# Fitting a minibinder to a helix-turn-helix regulator

The site on this helix-turn-helix transcriptional regulator from a Chloroflexota bacterium posed a problem of mixed chemistry. Valines and leucines lay among arginines, threonines and exposed backbone, so a 67-residue minibinder had to cover greasy surface without stranding the polar groups beside it. All structures here were predicted, and each reported effect rests on a computed assessment of the interface, not on a measurement.

Target sequence, possibly one domain of the protein: MGSACYEASSCKPRSGGTPVGPGSRPAAPSEALTSSALSPSAGVAVGSLTPREIEVLVLVARGLTTPEIAAELVISRRTVHAHLRSIYPKLGVTSRVGATRYAVLHGLV

Starting binder: NSAEIMKLYLHFSENIREMRAKLIRFLRMIRRRGGNMSKDERDYLREMIQNLRDSIREHRRLARLLQ

A model of the two together, with the target as the first chain:
């Protein structure tokens, strides 16, 4: 009963069947994509994060604690802290809740 | 704008709810186990609880500012 360390390694297998259609044939893609949604503080700062830093940021924004993030990514809690020290200056934030606000406003979660 | 503020408020509220549920579960575990924990177990739970309390406090503070 009650292990002291909650293991977050119970991965739920997703056997979600995807309805298979006869292939979604896209019509010829038009290049009429309008990039009118400019977020000057978001696009540049997000682009400066490594893929690992983005993973950490998303987990922070979902409210996970440092030990939970460490378990999820199979790294040490010390490594999570090091990632956060690198992430915060890149986003111009100083706290986990600031990082969470950033992620929400920029569509990362 | 108000849509972004609402999105942020709802996200913070959901995080607070989930963090409170976790905090309650960890506190109950400590009460049931008492002193029957190793040092590593206590350190892990202490960090979990500290993170949750700090995050809940800050989420609540900022959620109030959005109102």
């Amino acid at each position: 009963m009650g292990s002291a360390c909650y293991e977050a390694s119970s991965c739920k297998p997703r056997s979600g069947g995807t309805p298979v259609g006869p292939g979604s044939r896209p019509a010829a893609p038009s290049e009429a994509l309008t990039s009118s949604a400019l977020s000057p503080s978001a696009g540049v700062a997000v682009g400066s994060l490594t893929p690992r830093e983005i993973e950490v940021l998303v987990l922070v924004a979902r409210g996970l604690t440092t030990p939970e993030i460490a378990a999820e990514l199979v790294i040490s809690r010390r490594t999570v802290h090091a990632h956060l020290r690198s992430i915060y200056p890149k986003l111009g934030v100083t706290s986990r809740v600031g990082a969470t606000r950033y992620a929400v406003l920029h569509g990362l979660v | 704008n108000s849509a972004e503020i609402m999105k942020l408020y709802l996200h913070f509220s959901e995080n607070i709810r989930e963090m409170r549920a976790k905090l309650i579960r960890f506190l109950r575990m400590i009460r049931r186990r008492g002193g029957n924990m190793s040092k590593d177990e206590r350190d892990y739970l202490r960090e979990m609880i500290q993170n949750l309390r700090d995050s809940i406090r800050e989420h609540r503070r900022l959620a109030r500012l959005l109102q």

Each round placed substitutions on the baseline, the best design up to that point.

## 1. F12W and K22F

In the binder's first helix, F12 rested on target V97 and T100, while K22 formed a salt bridge with target E68. The doubly substituted variant was predicted to bind far more tightly and became the baseline.

W12 reached target R101 as well, and F22 lay against target P22 and R25. The binder shifted, bringing its M19 onto target G63 and its D40 to target R77. Added nonpolar contact may have helped, but neither substitution was tested alone.

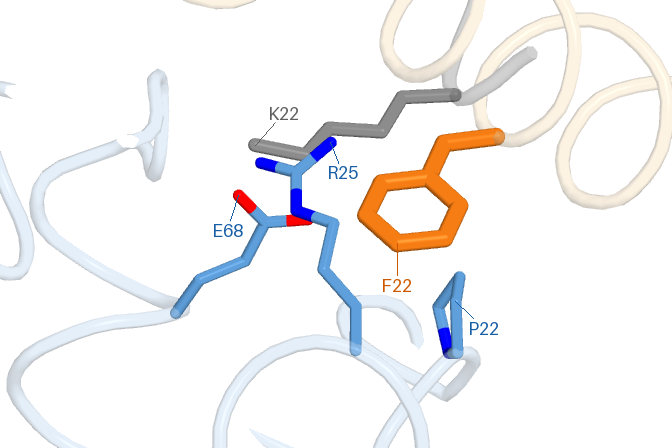
K22F with target P22, R25 and E68, the old binder overlaid on the new pose (old side chain gray, new orange, target blue). Only one of the repeated predictions is pictured each time, with dashes for its possible hydrogen bonds; the description keeps to bonds found in a majority of the models.

## 2. E47R, N51F and E58Q

On the binder's second helix, E47 hydrogen-bonded to target T66 and paired with target R96, which N51 also touched. E58 met target V97 and R101. Modelling these substitutions suggested severely impaired binding, and they were dropped.

No reliable pose emerged. Removing acids and adding an arginine plausibly suited this positively charged surface poorly.

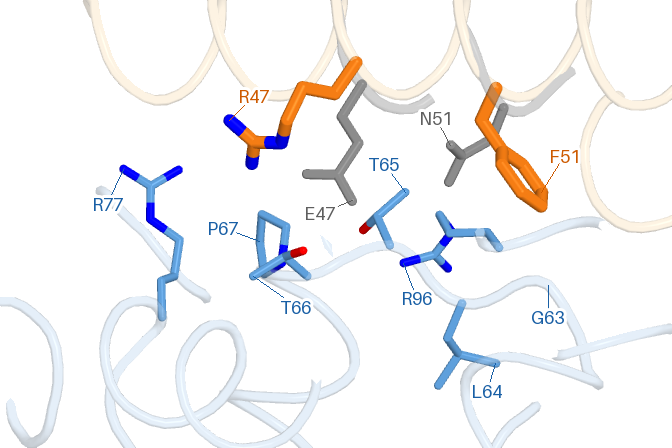
E47R and N51F overlaid on the earlier pose, near target T65, T66 and R96.

## 3. W12F and H59V

Binder W12 covered target V97, T100 and R101, whereas H59, in the second helix, had no stable contact. After these substitutions the binder was expected to hold more tightly, and both were carried forward.

F12 retained target V97 and T100, V59 made no lasting contact, and the pose moved. The contacts did not explain the gain.

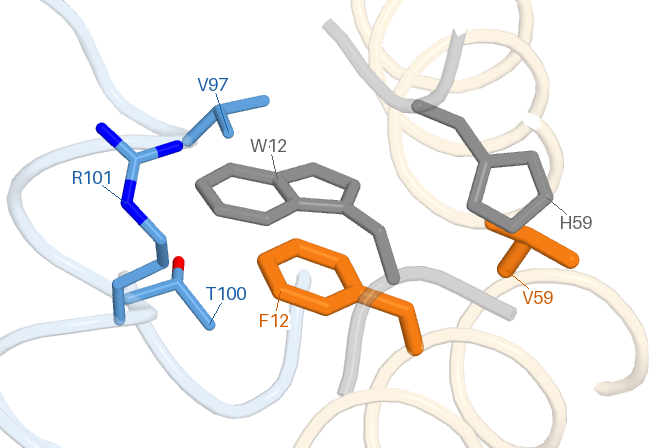
W12F and H59V, with target V97, T100 and R101.

## 4. F12Y and R32K

Binder F12 sat on target V97 and T100, while R32, late in the first helix, was off the interface. The prediction flagged a large possible affinity loss, so the baseline stood.

In a shifted pose, Y12 still touched target T100 but traded packing against V97 for a hydrogen bond to its backbone. K32 remained unengaged. A hydroxyl may have been a poor fit for this largely nonpolar patch.

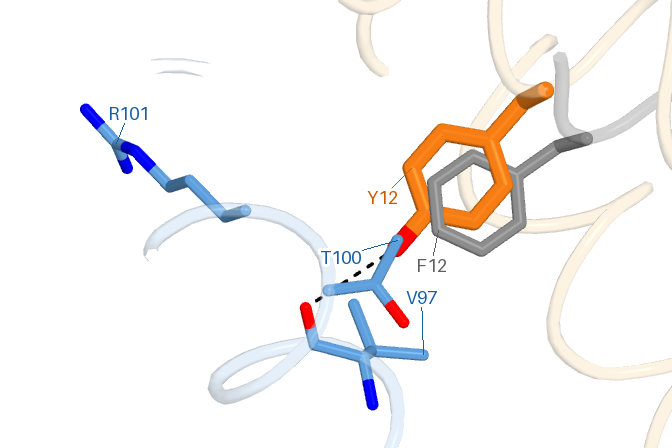
F12Y with target V97, T100 and R101.

## 5. R25L and N51Y

Binder R25 only grazed target P22, and N51 hydrogen-bonded to target R96. This variant was computed to bind much less tightly and was set aside.

L25 lost touch with the target. Y51 lay against target G63 and R96 and hydrogen-bonded to T100 and the V60 backbone. Despite these additions, the ring's bulk may have pushed the binder out of position.

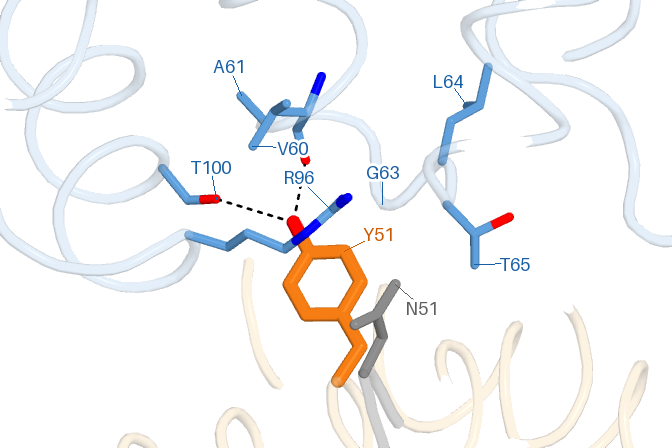
N51Y among target V60, G63, R96 and T100.

## 6. Y44F and D54N

In the second helix, binder Y44 lay across target G21, T65, P67 and E68, hydrogen-bonding to the last, while D54 brushed target V97. In the model, the pair appeared to impair binding greatly and was not kept.

The binder had no dependable placement. Losing either the hydroxyl or a negative charge could have mattered, and the round did not separate them.

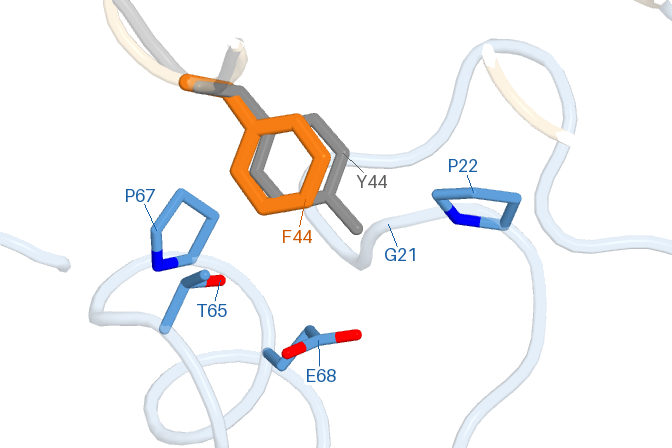
Y44F overlaid on the earlier pose, with target G21, T65, P67 and E68.

## 7. F22Y and E58D

Binder F22 touched target P22 and S24, and E58 formed a salt bridge with target R101. With both substitutions, predicted binding was far looser, and the baseline was retained.

The complex could not be modelled with confidence. Aspartate kept the charge but may have been too short to reach target R101, although the tyrosine could also have contributed.

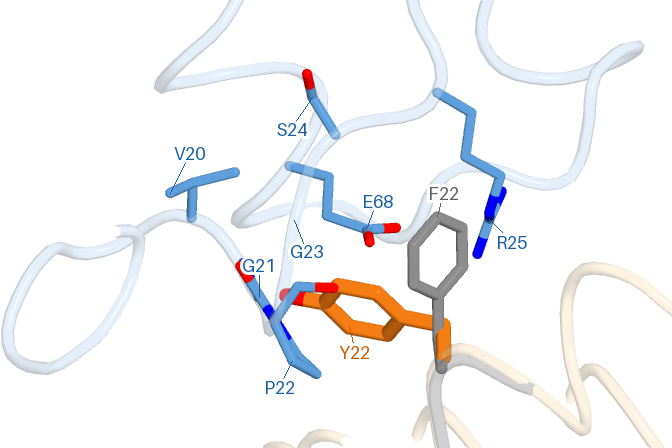
F22Y overlaid on the earlier pose, near target P22, S24 and E68.

## 8. E47N and R61F

Binder E47 engaged target T65, T66 and R96, while binder R61, late in the second helix, sat near the like charge of target R101. The calculation pointed to a possible drop in affinity, and neither substitution was adopted.

The pose changed, and neither new side chain held a contact. Any relief of charge repulsion was apparently outweighed, but the cause was unresolved.

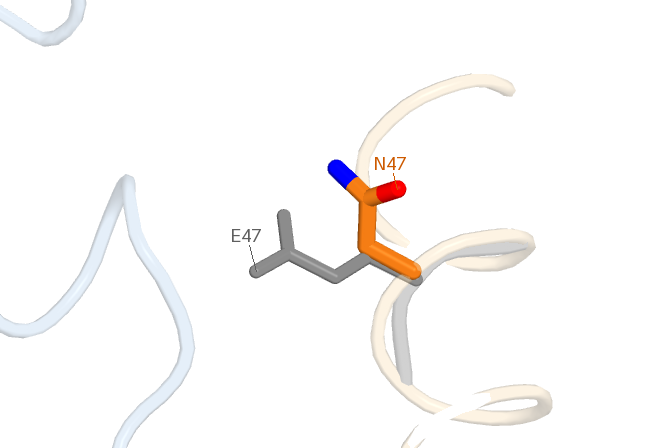
E47N, the old binder overlaid on the new pose, with no target residue near enough to draw.

## 9. E18D and E58I

Binder E18, in the first helix, touched target R25, and E58 contacted target V97 and R101. The variant was predicted to bind far less tightly and was discarded.

It gave no trustworthy pose. Isoleucine could not pair with an arginine, and the parallel with rounds 2 and 7 suggested that position 58 needed both glutamate's charge and its reach.

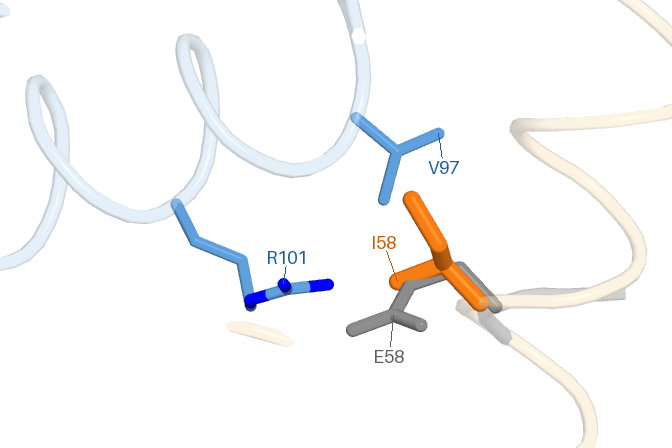
E58I overlaid on the earlier pose, with target V97 and R101.

## 10. R25T, M29I and N51D

Binder R25 skimmed target P22, M29 touched target S3 and C5, and N51 hydrogen-bonded to target R96. As modelled, the combination weakened binding, leaving the baseline in place.

T25 met target K12, I29 grazed target C11, and D51 gained a salt bridge with target R96. However, the binder moved and its Y44 lost target E68, so the new ion pair may not have repaid the rearrangement.

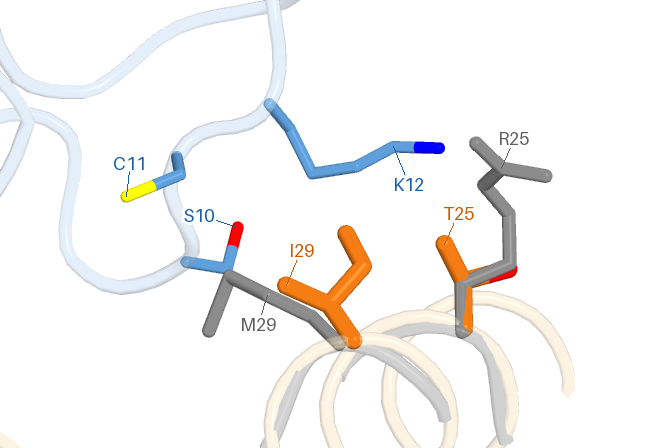
M29I and R25T with target S10, C11 and K12, the old binder overlaid on the new pose.

## 11. E4K and F12V

Near the binder's N terminus, E4 touched target L105, and F12 covered target V97 and T100. After these substitutions, much looser binding was expected, so both were rejected.

No convincing pose was found. Valine was probably too small to replace the ring, though the charge reversal at position 4 could have shared responsibility.

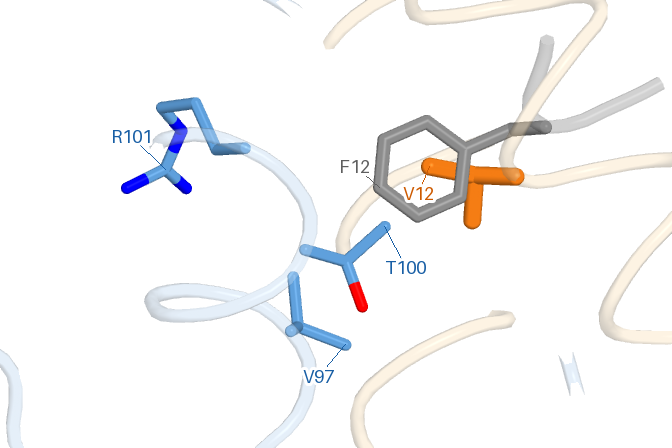
F12V with target V97, T100 and R101.

## 12. H11E, N15Q and E18T

Binder H11 and N15 both hydrogen-bonded to the backbone of target A61. H11 also lay against target V104 and V109, and E18 against target R25. A possible affinity loss was predicted, and the baseline stayed.

As the pose shifted, Q15 kept its bond and added others to target R96 and T100. E11 retained only target V104, and T18 disengaged. The extra hydrogen bonds seemingly failed to offset what was lost.

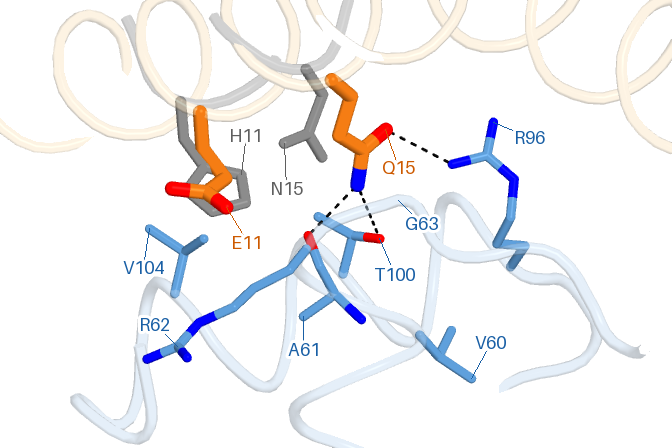
N15Q and H11E with target A61, R96, T100 and V104.

## 13. H11F, F12M and R28F

Binder H11 bonded to the target A61 backbone, F12 met target V97 and T100, and R28, further along that helix, had no regular partner. This variant was computed to bind less tightly and was not retained.

F11 touched target A61, T100, V104 and V109 without the hydrogen bond, and F28 stayed clear. M12 lost target V97, while binder L8 slipped off target L105. Looser packing along the first helix was a plausible cause.

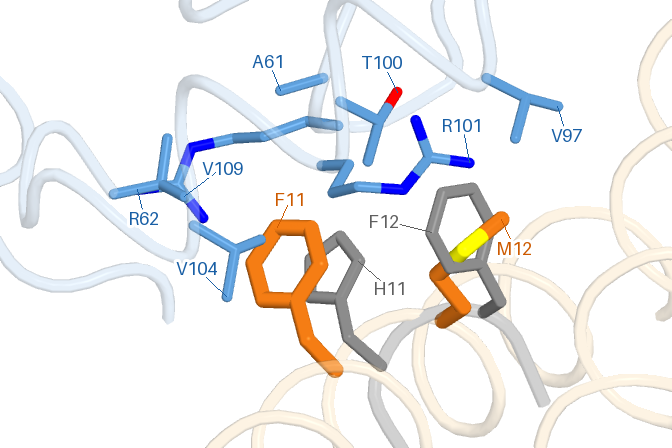
H11F and F12M with target A61, V97, T100, V104 and V109.

## 14. F12M and R28K

Binder F12 again started on target V97 and T100, with R28 outside the interface. Modelled binding appeared impaired, and the baseline was unchanged.

K28 made no stable contact. As in round 13, M12 held only target T100 and binder L8 left target L105. The recurrence with H11 intact implicated methionine, whose flexible chain perhaps filled the space less well than a flat ring.

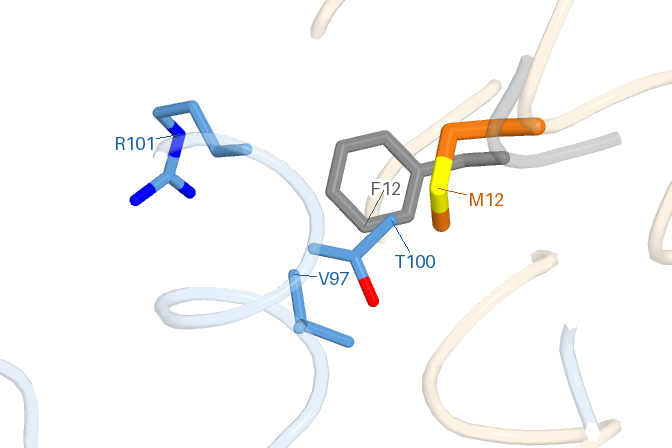
F12M with target V97, T100 and R101.

## 15. L8K and M48I

Binder L8 nestled against target R101, V104 and L105, while M48, in the second helix, just reached target T65. With these substitutions the binder was predicted to hold far more loosely, and they were dropped.

Its position became uncertain. Lysine would have put a positive charge on nonpolar surface beside an arginine, making it the likelier culprit.

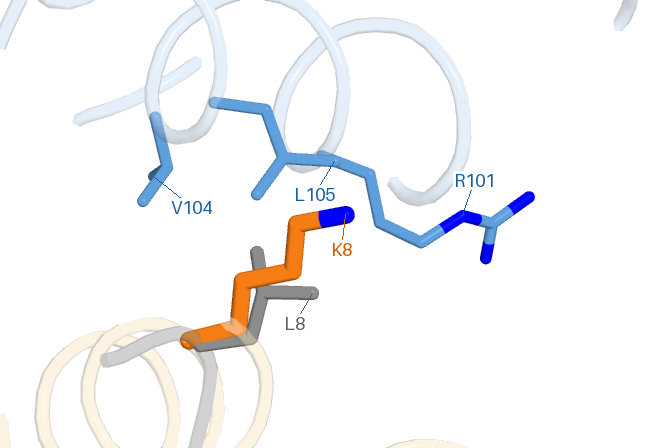
L8K overlaid on the earlier pose, with target R101, V104 and L105.

## 16. F22K, R32L and Y44L

Binder F22 touched target P22 and S24, R32 had no steady partner, and Y44 spanned target G21, T65, P67 and E68. The prediction indicated a possible affinity gain, and this variant became the baseline.

In the adjusted pose, K22 restored the salt bridge to target E68, L44 sat on target T65 and P67, and L32 stayed off the interface. Lysine may have taken over the tyrosine's polar role while leucine supplied packing, though none of the substitutions was isolated.

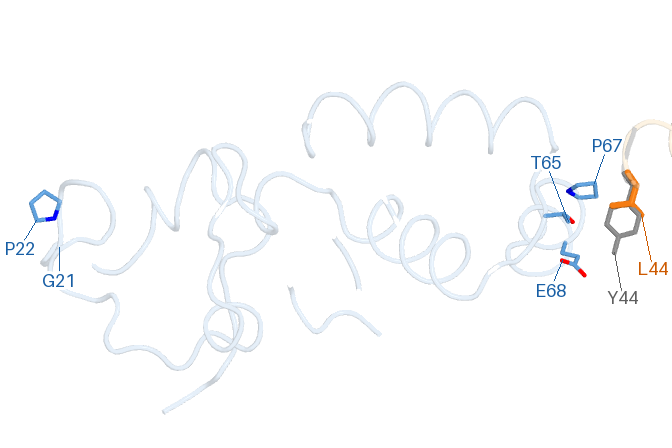
Y44L with target G21, T65, P67 and E68.

## 17. E47A and R61K

Binder E47 hydrogen-bonded to target T66 and paired with target R96, while binder R61 lay near target R101. The variant was predicted to bind about as tightly as the baseline, which was kept.

A47 touched target T65 and P67, and K61 preserved the like-charge approach. Binder D43 gained a salt bridge to target R77, perhaps compensating. The glutamate's polar network thus looked dispensable here.

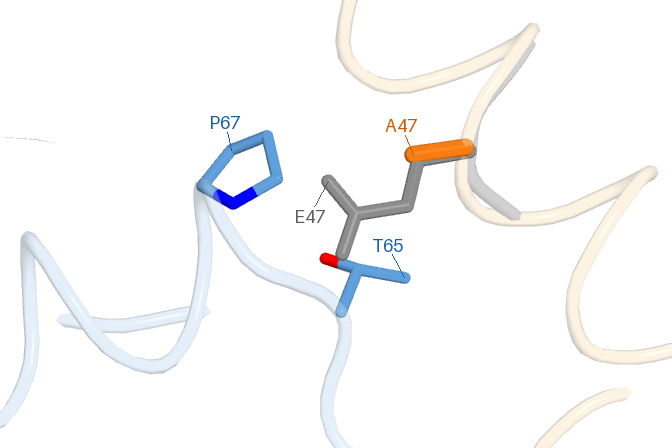
E47A with target T65 and P67, the old binder overlaid on the new pose.

## 18. F12W, K22L and D54N

Binder F12 rested on target V97 and T100, K22 paired with target E68, and D54 lightly touched target V97. In the model, these substitutions sharply impaired binding, and none was kept.

No credible pose resulted. Tryptophan had been accommodated in round 1, so suspicion also fell on the lost salt bridge, now without Y44 to engage target E68, and on D54N, shared with round 6.

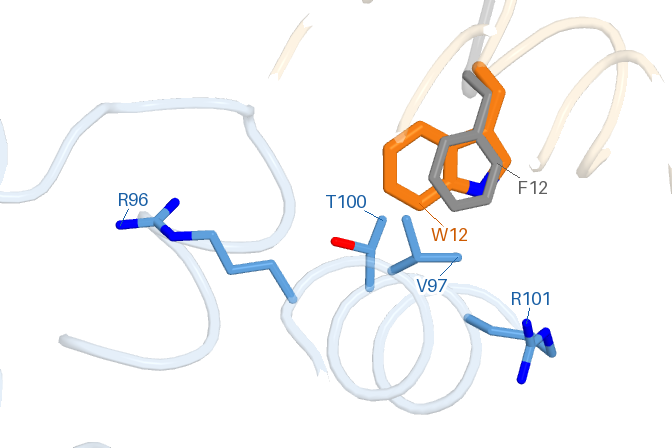
F12W overlaid on the earlier pose, with target R96, V97, T100 and R101.

## 19. K7Q and E47D

Binder K7 leaned on target V104, and E47 engaged target T65, T66 and R96. After both substitutions, binding was expected to be much as before, so the baseline remained.

Q7 kept target V104. D47 touched target T65 and P67 but lost the hydrogen bonds and salt bridge, while binder N51 bonded to the target G63 backbone. Local adjustment again seemed to absorb the loss.

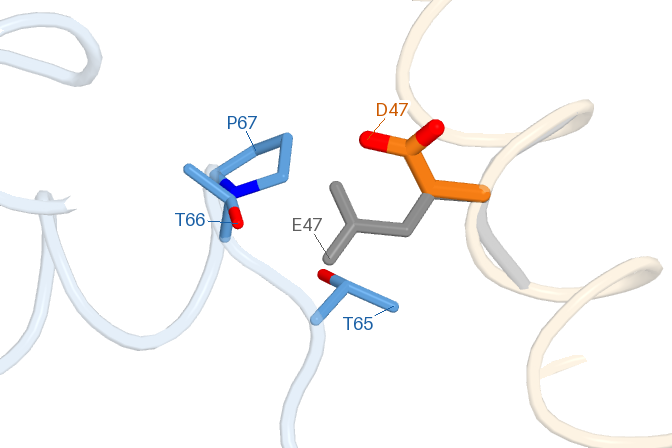
E47D with target T65, T66 and P67.

## What the predictions favored

The best design came from round 16. It differed from the start by R32L, Y44L and H59V, and was predicted to bind far more tightly, with a confidently modelled interface.

Final binder: NSAEIMKLYLHFSENIREMRAKLIRFLRMIRLRGGNMSKDERDLLREMIQNLRDSIREVRRLARLLQ

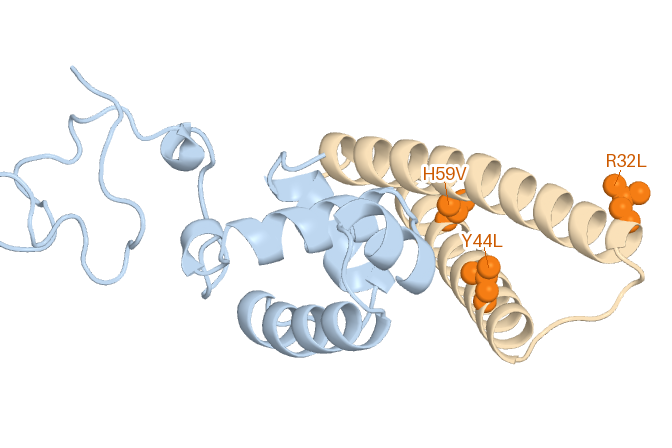
The final complex, target pale blue and binder pale orange, with side chains differing from the start as orange spheres.

On the binder's first helix, the predictions favored leucine at 8 and phenylalanine at 12, covering target V97, T100, R101, V104 and L105. H11 and N15 supplied hydrogen bonds to the target A61 backbone, and K22, alongside leucine at 44, paired with target E68.

On the second helix, they favored L44 against target T65 and P67, a compact asparagine at 51 beside target R96, and glutamate at 58 to reach target R101. Position 47 tolerated alanine or aspartate despite the many contacts of its glutamate.

Because substitutions always came in groups, each preference remained an inference. The predictions argued against a charge at binder position 8, tyrosine, valine or methionine at 12, aromatic bulk at 51, and shortening the acid at 58 or neutralizing those at 54 and 58.